# Designing a nanobody against a Bacillales peptidyl-tRNA hydrolase

The target, peptidyl-tRNA hydrolase from Bacillales: MDIKQYLLVNKEVELSPGKLAVQTAHTAARFERAVAKGIYPPLFSTDSYEAWVSGEEKKIAVRASQKQMEKLEAEGWICVRDNGHTEVEAGTLTVVISPPLSPEELPGWLKRLQLYK

The starting nanobody, numbered sequentially along its chain: EVQLLESGGGLVQPGGSLRLSCAASGRTDSIYIMGWFRQAPGKGREFVATIRWSDGTTYYGDSVKGRFTISRDNSKNTAYLQMNSLRAEDTAVYYCAAFVLKRGPGGGYDFEFYWGQGTQVTVSS

Predicted complex (target, then binder):
């Protein structure tokens, strides 16, 4: 059906568009490398992943709090931390990525997050 | 390179207890989080419990909260999972994990997982 991969962007951190683009690209690449190594993060479904890859590989960016993202990191979700050279402190969580999720697999808390603009 | 040595699995009756251990060796100074995940056939690995190495902050999956306790011994680079009040649904292969932050080429931190070989926990009458 309509399967999307979610990019959770830290709403408490200001990132320039270029930094955000790089951070999301890094996170997506890490997700694919993990799957290739048989390391499946929470909520991963092989059926949903294969359906998603065969389609448009849709991704959607949403806003998440620092506290939520730290919890997801501890739960084994794939994520990226920034080194803090500019406006962001060293080791600050910037992006967390989900596996591709069908509407039935989408947790209610994730469905309720606001779109990133 | 981090190597993980797991121990403590086995067969136990419902209501019983087991203690899992996971000793890390190699480049252990870069370990950020250690813990356990478990896996049923055909599913992704389910989060069980993790502990942040720097300050001992613990995180638990909803299905194990109140029954399992994760702890650490920094001097031995070892995490422990005390599993009490075991139930049939706890039957799984339990994988020790170490989460390592490494500096990446893009100026951020790469987040890498190291996994043990897994140990079977079977809860059966």
């Amino acid at each position: 059906m309509d399967i999307k991969q979610y990019l959770l962007v830290n709403k408490e951190v200001e990132l320039s568009p270029g930094k955000l683009a790089v951070q999301t690209a890094h996170t997506a690449a890490r997700f694919e490398r993990a799957v290739a190594k048989g390391i499946y993060p929470p909520l991963f479904s092989t059926d949903s992943y294969e359906a998603w890859v065969s389609g448009e590989e849709k991704k959607i960016a949403v806003r998440a709090s620092q506290k939520q993202m730290e919890k997801l990191e501890a739960e084994g979700w794939i994520c990226v931390r920034d080194n803090g050279h500019t406006e962001v402190e060293a080791g600050t969580l910037t992006v967390v990525i989900s596996p591709p999720l069908s509407p039935e697999e989408l947790p209610g808390w994730l469905k309720r997050l606001q779109l990133y603009k | 390179e981090v190597q993980l040595l797991e121990s403590g699995g086995g067969l136990v009756q419902p209501g019983g207890s087991l203690r899992l251990s996971c000793a890390a060796s190699g480049r252990t100074d870069s370990i950020y989080i250690m813990g356990w995940f478990r896996q049923a056939p055909g599913k992704g690995r389910e989060f069980v419990a993790t502990i942040r190495w720097s300050d001992g902050t613990t995180y638990y999956g909803d299905s194990v909260k109140g029954r399992f306790t994760i702890s650490r011994d920094n001097s031995k680079n070892t995490a422990y999972l005390q599993m009490n009040s075991l139930r049939a649904e706890d039957t799984a292969v339990y994988y020790c994990a170490a989460f390592v932050l490494k500096r990446g080429p893009g100026g951020g931190y790469d987040f890498e997982f190291y996994w043990g070989q897994g140990t079977q926990v079977t809860v059966s009458s």

All structures and binding outcomes described here came from a predictive model, and none was measured.

## 1. T50K

The mutation T50K, in the binder's CDR2, ranked worse than the template, meaning the best design so far and at this point the starting nanobody. A short hydroxyl side chain gave way to a long, positively charged one. Neither version could be placed reliably on the target, so no contact explained the result.

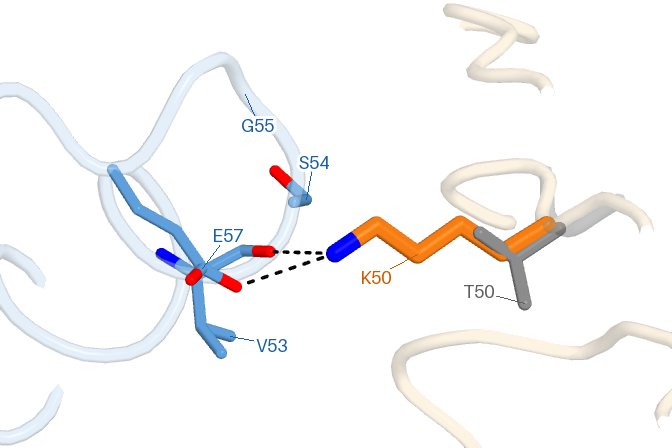
T50K, with the old binder laid onto the new pose, shows the old side chain in gray, the new in orange, and target Val53, Ser54, Gly55 and Glu57 in blue. These views use one predicted model apiece and draw its polar contacts as dashes; the text follows the consensus of the predictions, so the two can differ.

## 2. Y59R

Y59R, also in CDR2, was predicted to destabilize the complex. Arginine offered a flexible, charged side chain in place of an aromatic ring, but the binding mode remained unresolved and no partner for the charge could be assigned.

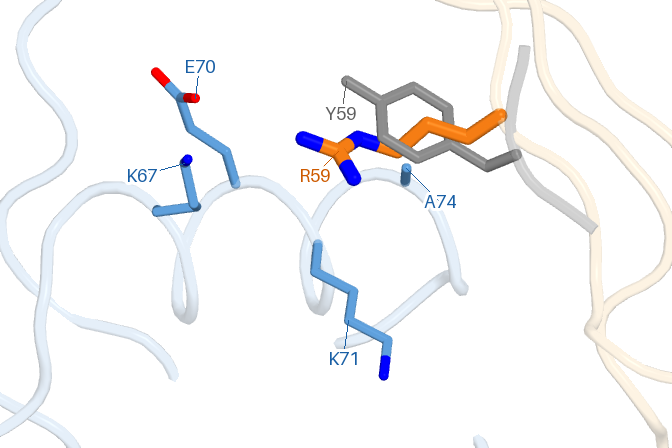
Y59R is shown with target Lys67, Glu70, Lys71 and Ala74.

## 3. T50I

The CDR2 mutation T50I was computed to be unfavorable. Isoleucine kept threonine's branched shape while adding bulk and removing the hydroxyl. With the binder's position still uncertain, those effects could not be separated.

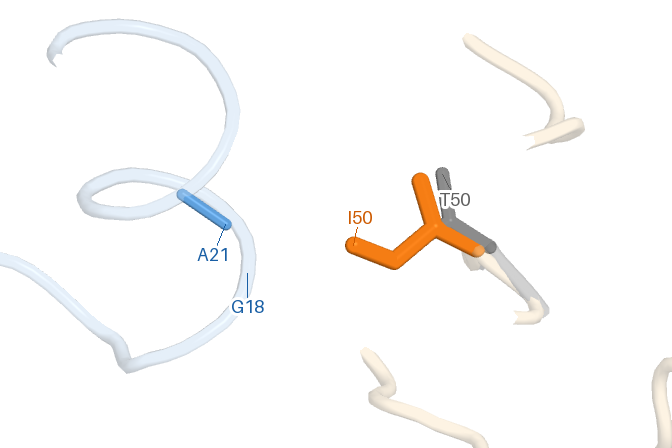
T50I appears with target Gly18 and Ala21, the old binder laid onto the new pose.

## 4. Y59F

Y59F removed just the hydroxyl from binder Tyr59, and the calculation disfavored it. Keeping the ring was evidently not enough, although there was no dependable model to show what the hydroxyl did.

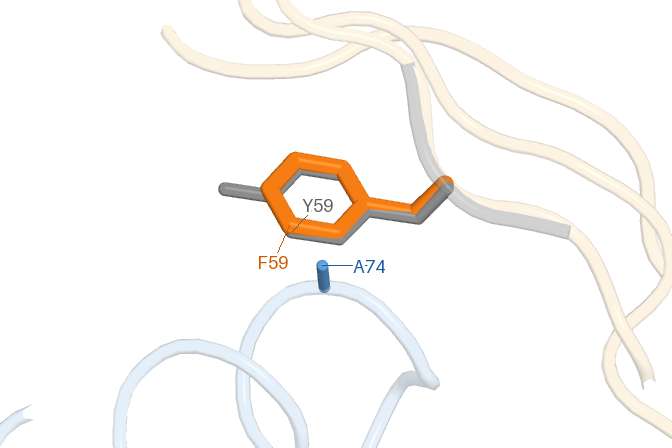
Y59F is drawn with target Ala74.

## 5. G108P

In CDR3, G108P was expected to reduce affinity. The most flexible residue became the most constrained, and the backbone lost a hydrogen-bond donor. Proline may have restricted the loop unhelpfully, but there were no trustworthy contacts to confirm this.

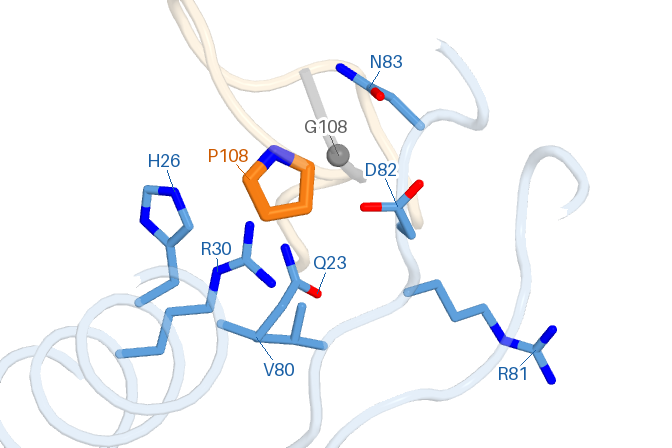
G108P is shown with target Gln23, His26, Arg30 and Val80 through Asn83.

## 6. Y109H

Y109H, at the next CDR3 position, ranked below the template. Histidine supplied a smaller, more polar ring. The model again could not settle on a binding mode, which left the cause open.

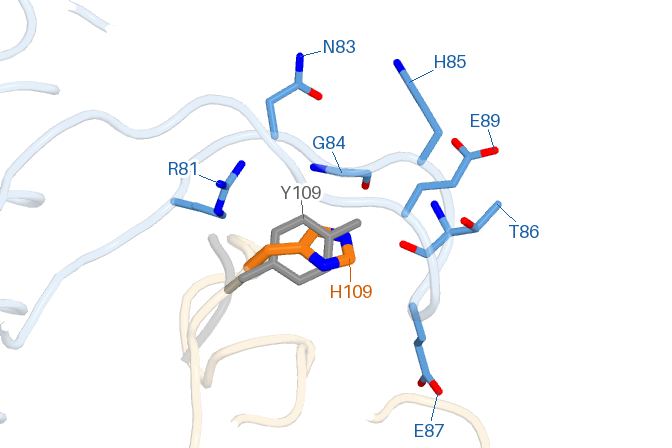
Y109H appears with target residues including Arg81, Asn83, His85 and Glu87.

## 7. D110E

The conservative CDR3 mutation D110E was predicted to be destabilizing. It preserved the negative charge and lengthened the side chain by one methylene group. Reach may have mattered, though neither structure was reliable enough to tell.

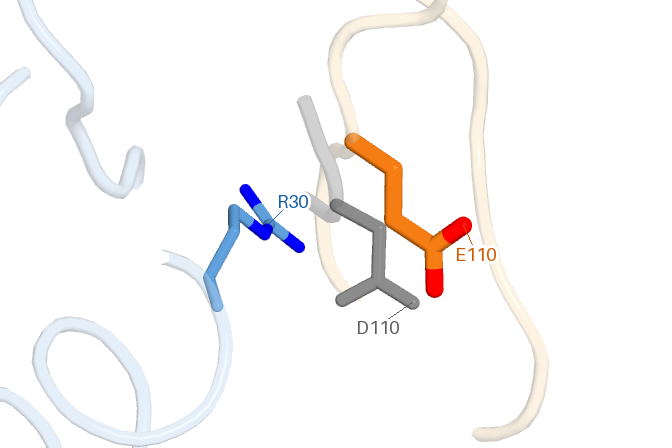
D110E is drawn with target Arg30.

## 8. Y59A

Y59A cut the CDR2 tyrosine back to a methyl group and was computed to be unfavorable. Tyrosine had now outranked arginine, phenylalanine and alanine here, a consistent preference that still lacked a structural explanation.

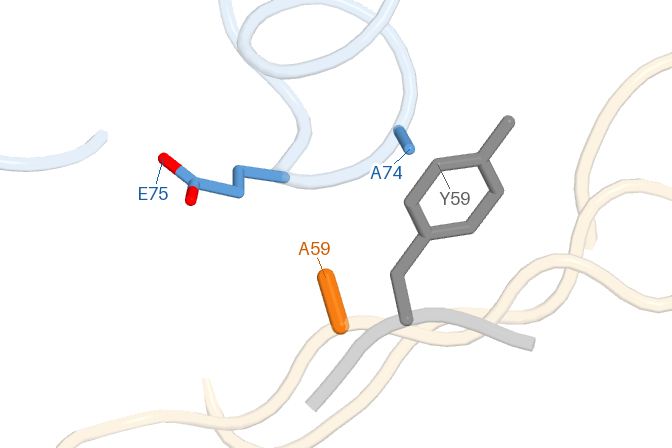
Y59A is shown with target Ala74 and Glu75.

## 9. L101F

L101F, in CDR3, ranked about level with the template and was not carried forward. Exchanging an aliphatic side chain for a larger aromatic one left the placement of the binder as uncertain as before.

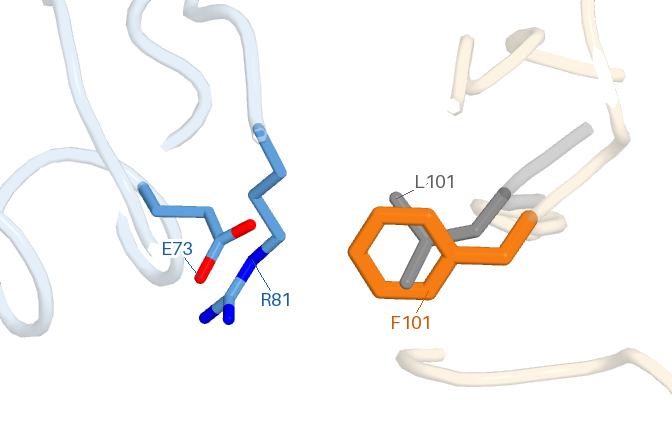
L101F appears with target Glu73 and Arg81.

## 10. G108S

G108S left the predicted stability essentially unchanged, and the template was retained. Unlike the glycine version, this design could be located on the target, where binder Ser108 grazed target Gln23, His26, Val80 and Arg81. Serine was perhaps too small to gain much from that surface.

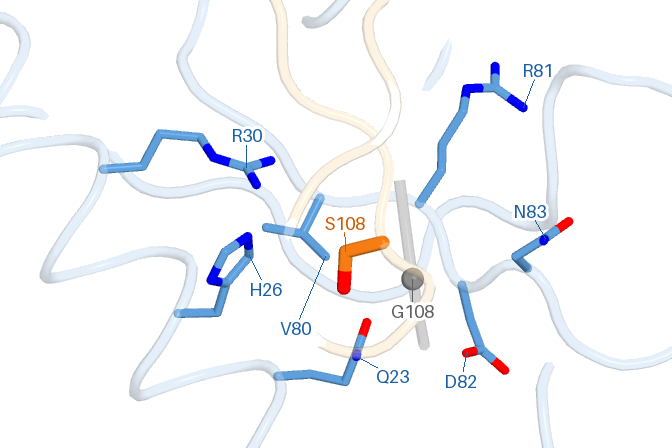
G108S is drawn with target residues including Gln23, His26, Val80 and Arg81.

## 11. D110S

The CDR3 mutation D110S was disfavored by the calculation. It shortened the side chain and removed its charge. No credible binding mode emerged, so the loss could not be traced to an interaction.

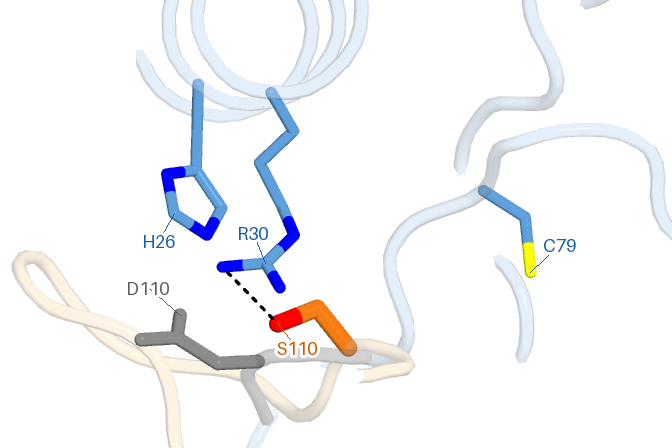
D110S is shown with target His26, Arg30 and Cys79.

## 12. I33V

I33V, in CDR1, was expected to lower affinity. Valine offered slightly less hydrophobic surface than isoleucine, but with both complexes poorly defined, lost packing was only a conjecture.

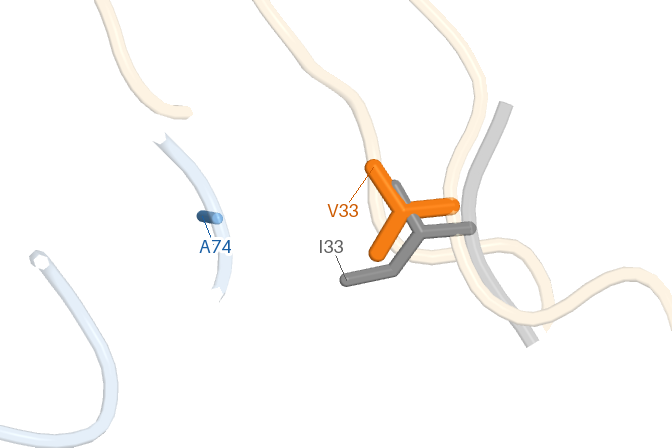
I33V appears with target Ala74.

## 13. D110Q

D110Q placed a longer, neutral amide in CDR3 and ranked worse. The binder again had no dependable placement. Since glutamate, serine and glutamine had all fallen behind aspartate, the position seemed to need both the negative charge and the short reach.

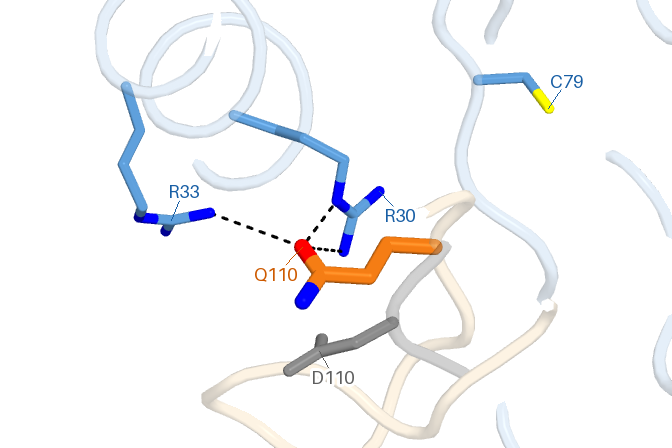
D110Q is drawn with target Arg30, Arg33 and Cys79.

## 14. G108F

G108F, in CDR3, was predicted to stabilize the complex and became the new template. The glycine version had no defined binding mode, whereas binder Phe108 packed against Val22, Gln23 and His26 on a target helix and Val80 on a target strand.

A broad aromatic ring could cover the valines and lie against the polar side chains between them. It plausibly anchored the loop by burying surface that serine had only brushed, without the backbone restriction of proline.

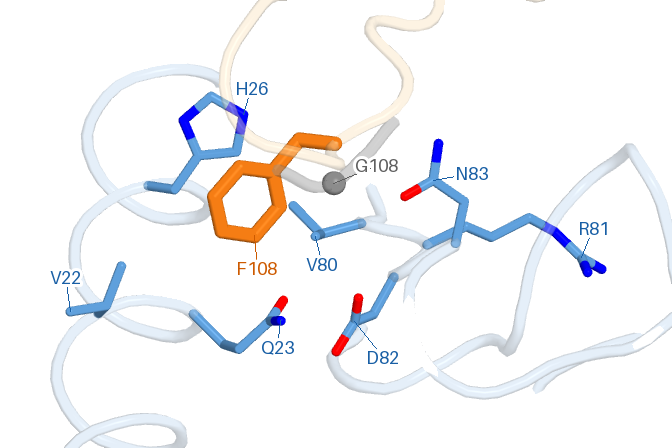
G108F is shown with target Val22, Gln23, His26 and Val80 through Asn83.

## 15. T50V

T50V, made in CDR2 of the Phe108 template, was computed to be strongly unfavorable and was discarded. Binder Thr50 had formed a hydrogen bond to the backbone of target Ala74. With valine, the model could no longer place the binder with confidence.

Valine has nearly the same shape as threonine, with a methyl in place of the hydroxyl, so the lost hydrogen bond was the likely cause. The earlier results were consistent with this: isoleucine had no donor, and lysine carried its donor on a much longer chain.

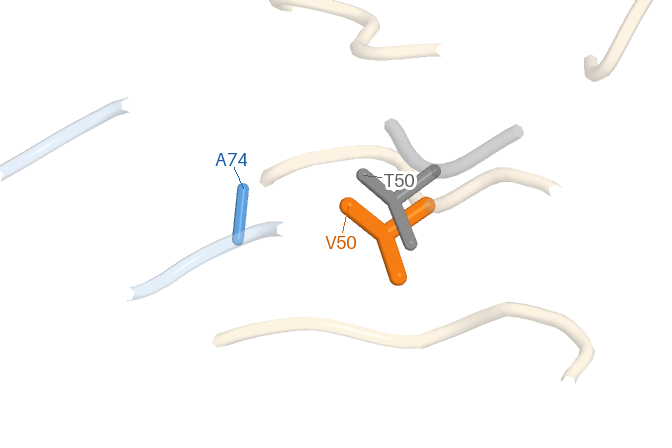
T50V appears with target Ala74.

## 16. Y32H

The CDR1 mutation Y32H was expected to enhance affinity, and it joined Phe108 in the template. Binder Tyr32 had packed against target Glu73 and Ala90 and hydrogen-bonded to target Arg81. His32 instead formed a hydrogen bond with Glu73, an acidic helix residue well suited to an imidazole donor.

Other contacts shifted too. Binder Ile33 gained packing on target Glu73 and binder Tyr109 on target Asp82, while binder Leu101 and Tyr109 lost touch with target Ala90. The smaller ring may have let the binder sit more snugly against the helix, outweighing the contacts it surrendered.

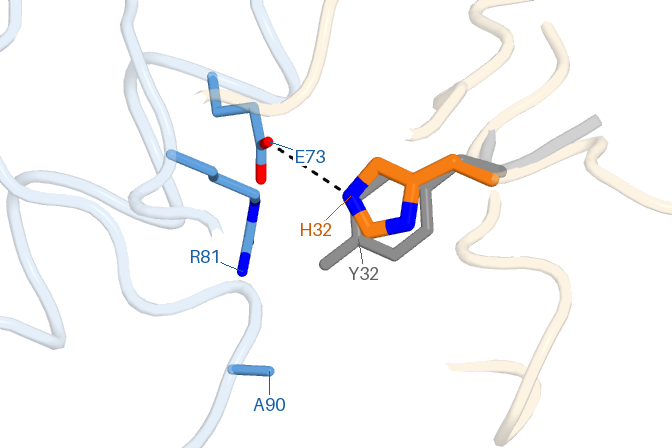
Y32H is drawn with target Glu73, Arg81 and Ala90.

## 17. F111N

F111N, in CDR3, ranked far better than the template and was kept. Binder Phe111 had packed against target Glu73 and Cys79. Asn111 hydrogen-bonded to target Arg30 through both its backbone and its side chain, and also to the backbone of target Trp77 and Cys79. It packed against target Ile78 and Cys79 as well.

Nearby, binder Asp110 gained a hydrogen bond and packing with target His26, and binder Phe113 came to rest on target Gly76. Binder Tyr109 lost its packing on target Asp82.

Asparagine's compact amide can both donate and accept hydrogen bonds. It probably suited this spot because it satisfied exposed backbone groups that a phenyl ring could only cover, while leaving its neighbors room to approach the target.

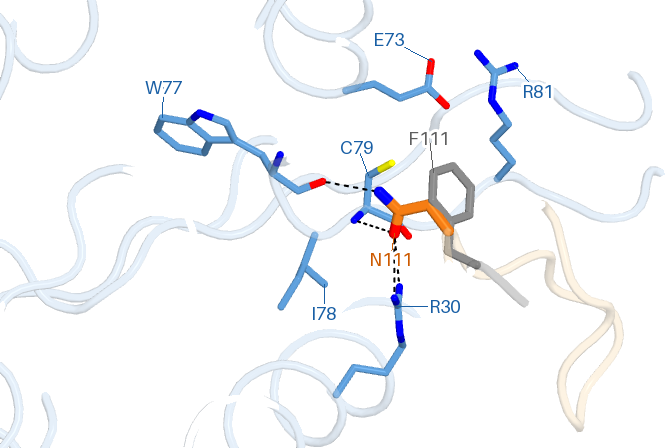
F111N is shown with target Arg30, Glu73, Trp77, Ile78, Cys79 and Arg81.

## The resulting design

The best design combined Y32H, G108F and F111N. It ranked far above the starting nanobody and had a confidently predicted interface.

Its sequence: EVQLLESGGGLVQPGGSLRLSCAASGRTDSIHIMGWFRQAPGKGREFVATIRWSDGTTYYGDSVKGRFTISRDNSKNTAYLQMNSLRAEDTAVYYCAAFVLKRGPGGFYDNEFYWGQGTQVTVSS

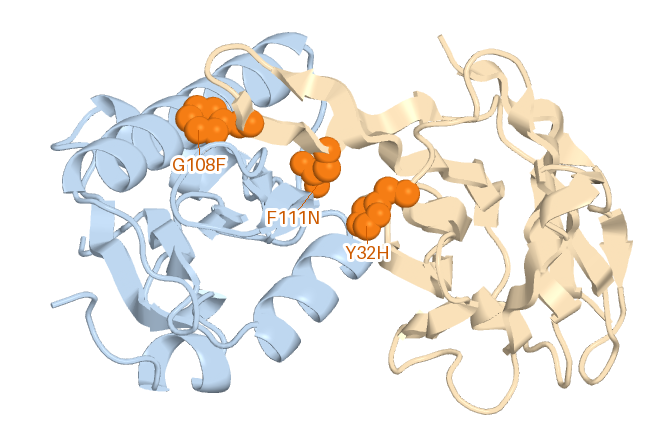
The whole final complex is shown with the target in pale blue, the binder in pale orange, and the side chains that differ from the start as orange spheres.

## What the predictions favored against this target

In CDR3, the predictions favored a large aromatic at binder position 108, against target Val22, Gln23, His26 and Val80, and a small amide at 111, bonded to target Arg30 and the backbone of Trp77 and Cys79. Between them, binder Tyr109 paired backbone to backbone with target Arg81 and packed on Asn83. Binder position 110 favored a short acid, with Asp110 forming a salt bridge to target Arg30 and a hydrogen bond to His26.

Along the target's Glu70 to Glu75 helix, the calculation preferred histidine at binder position 32, facing Glu73, and threonine at 50, donating to the Ala74 backbone. Binder Ile33 packed on target Glu73 and Ala74, and binder Tyr59 on target Lys71 and Ala74. Binder Leu101 lay against target Arg81.

Some modelled contacts were never tested by mutation. Binder Arg52 formed a salt bridge with target Glu70, and the binder's framework Phe37 and Phe47 covered target Glu75. Binder Phe99 and Phe113 rested on target Gly76, with Phe99 also reaching Ala74.

The predictions argued most strongly against losing the binder's Thr50 hydroxyl or keeping a phenyl ring at 111. They also disfavored proline at 108 and the replacements tried for binder Ile33, Tyr59, Tyr109 and Asp110, although those comparisons lacked reliable structures. Overall, they favored aromatic bulk on the target's valine patch and short polar side chains where its backbone offered hydrogen bonds.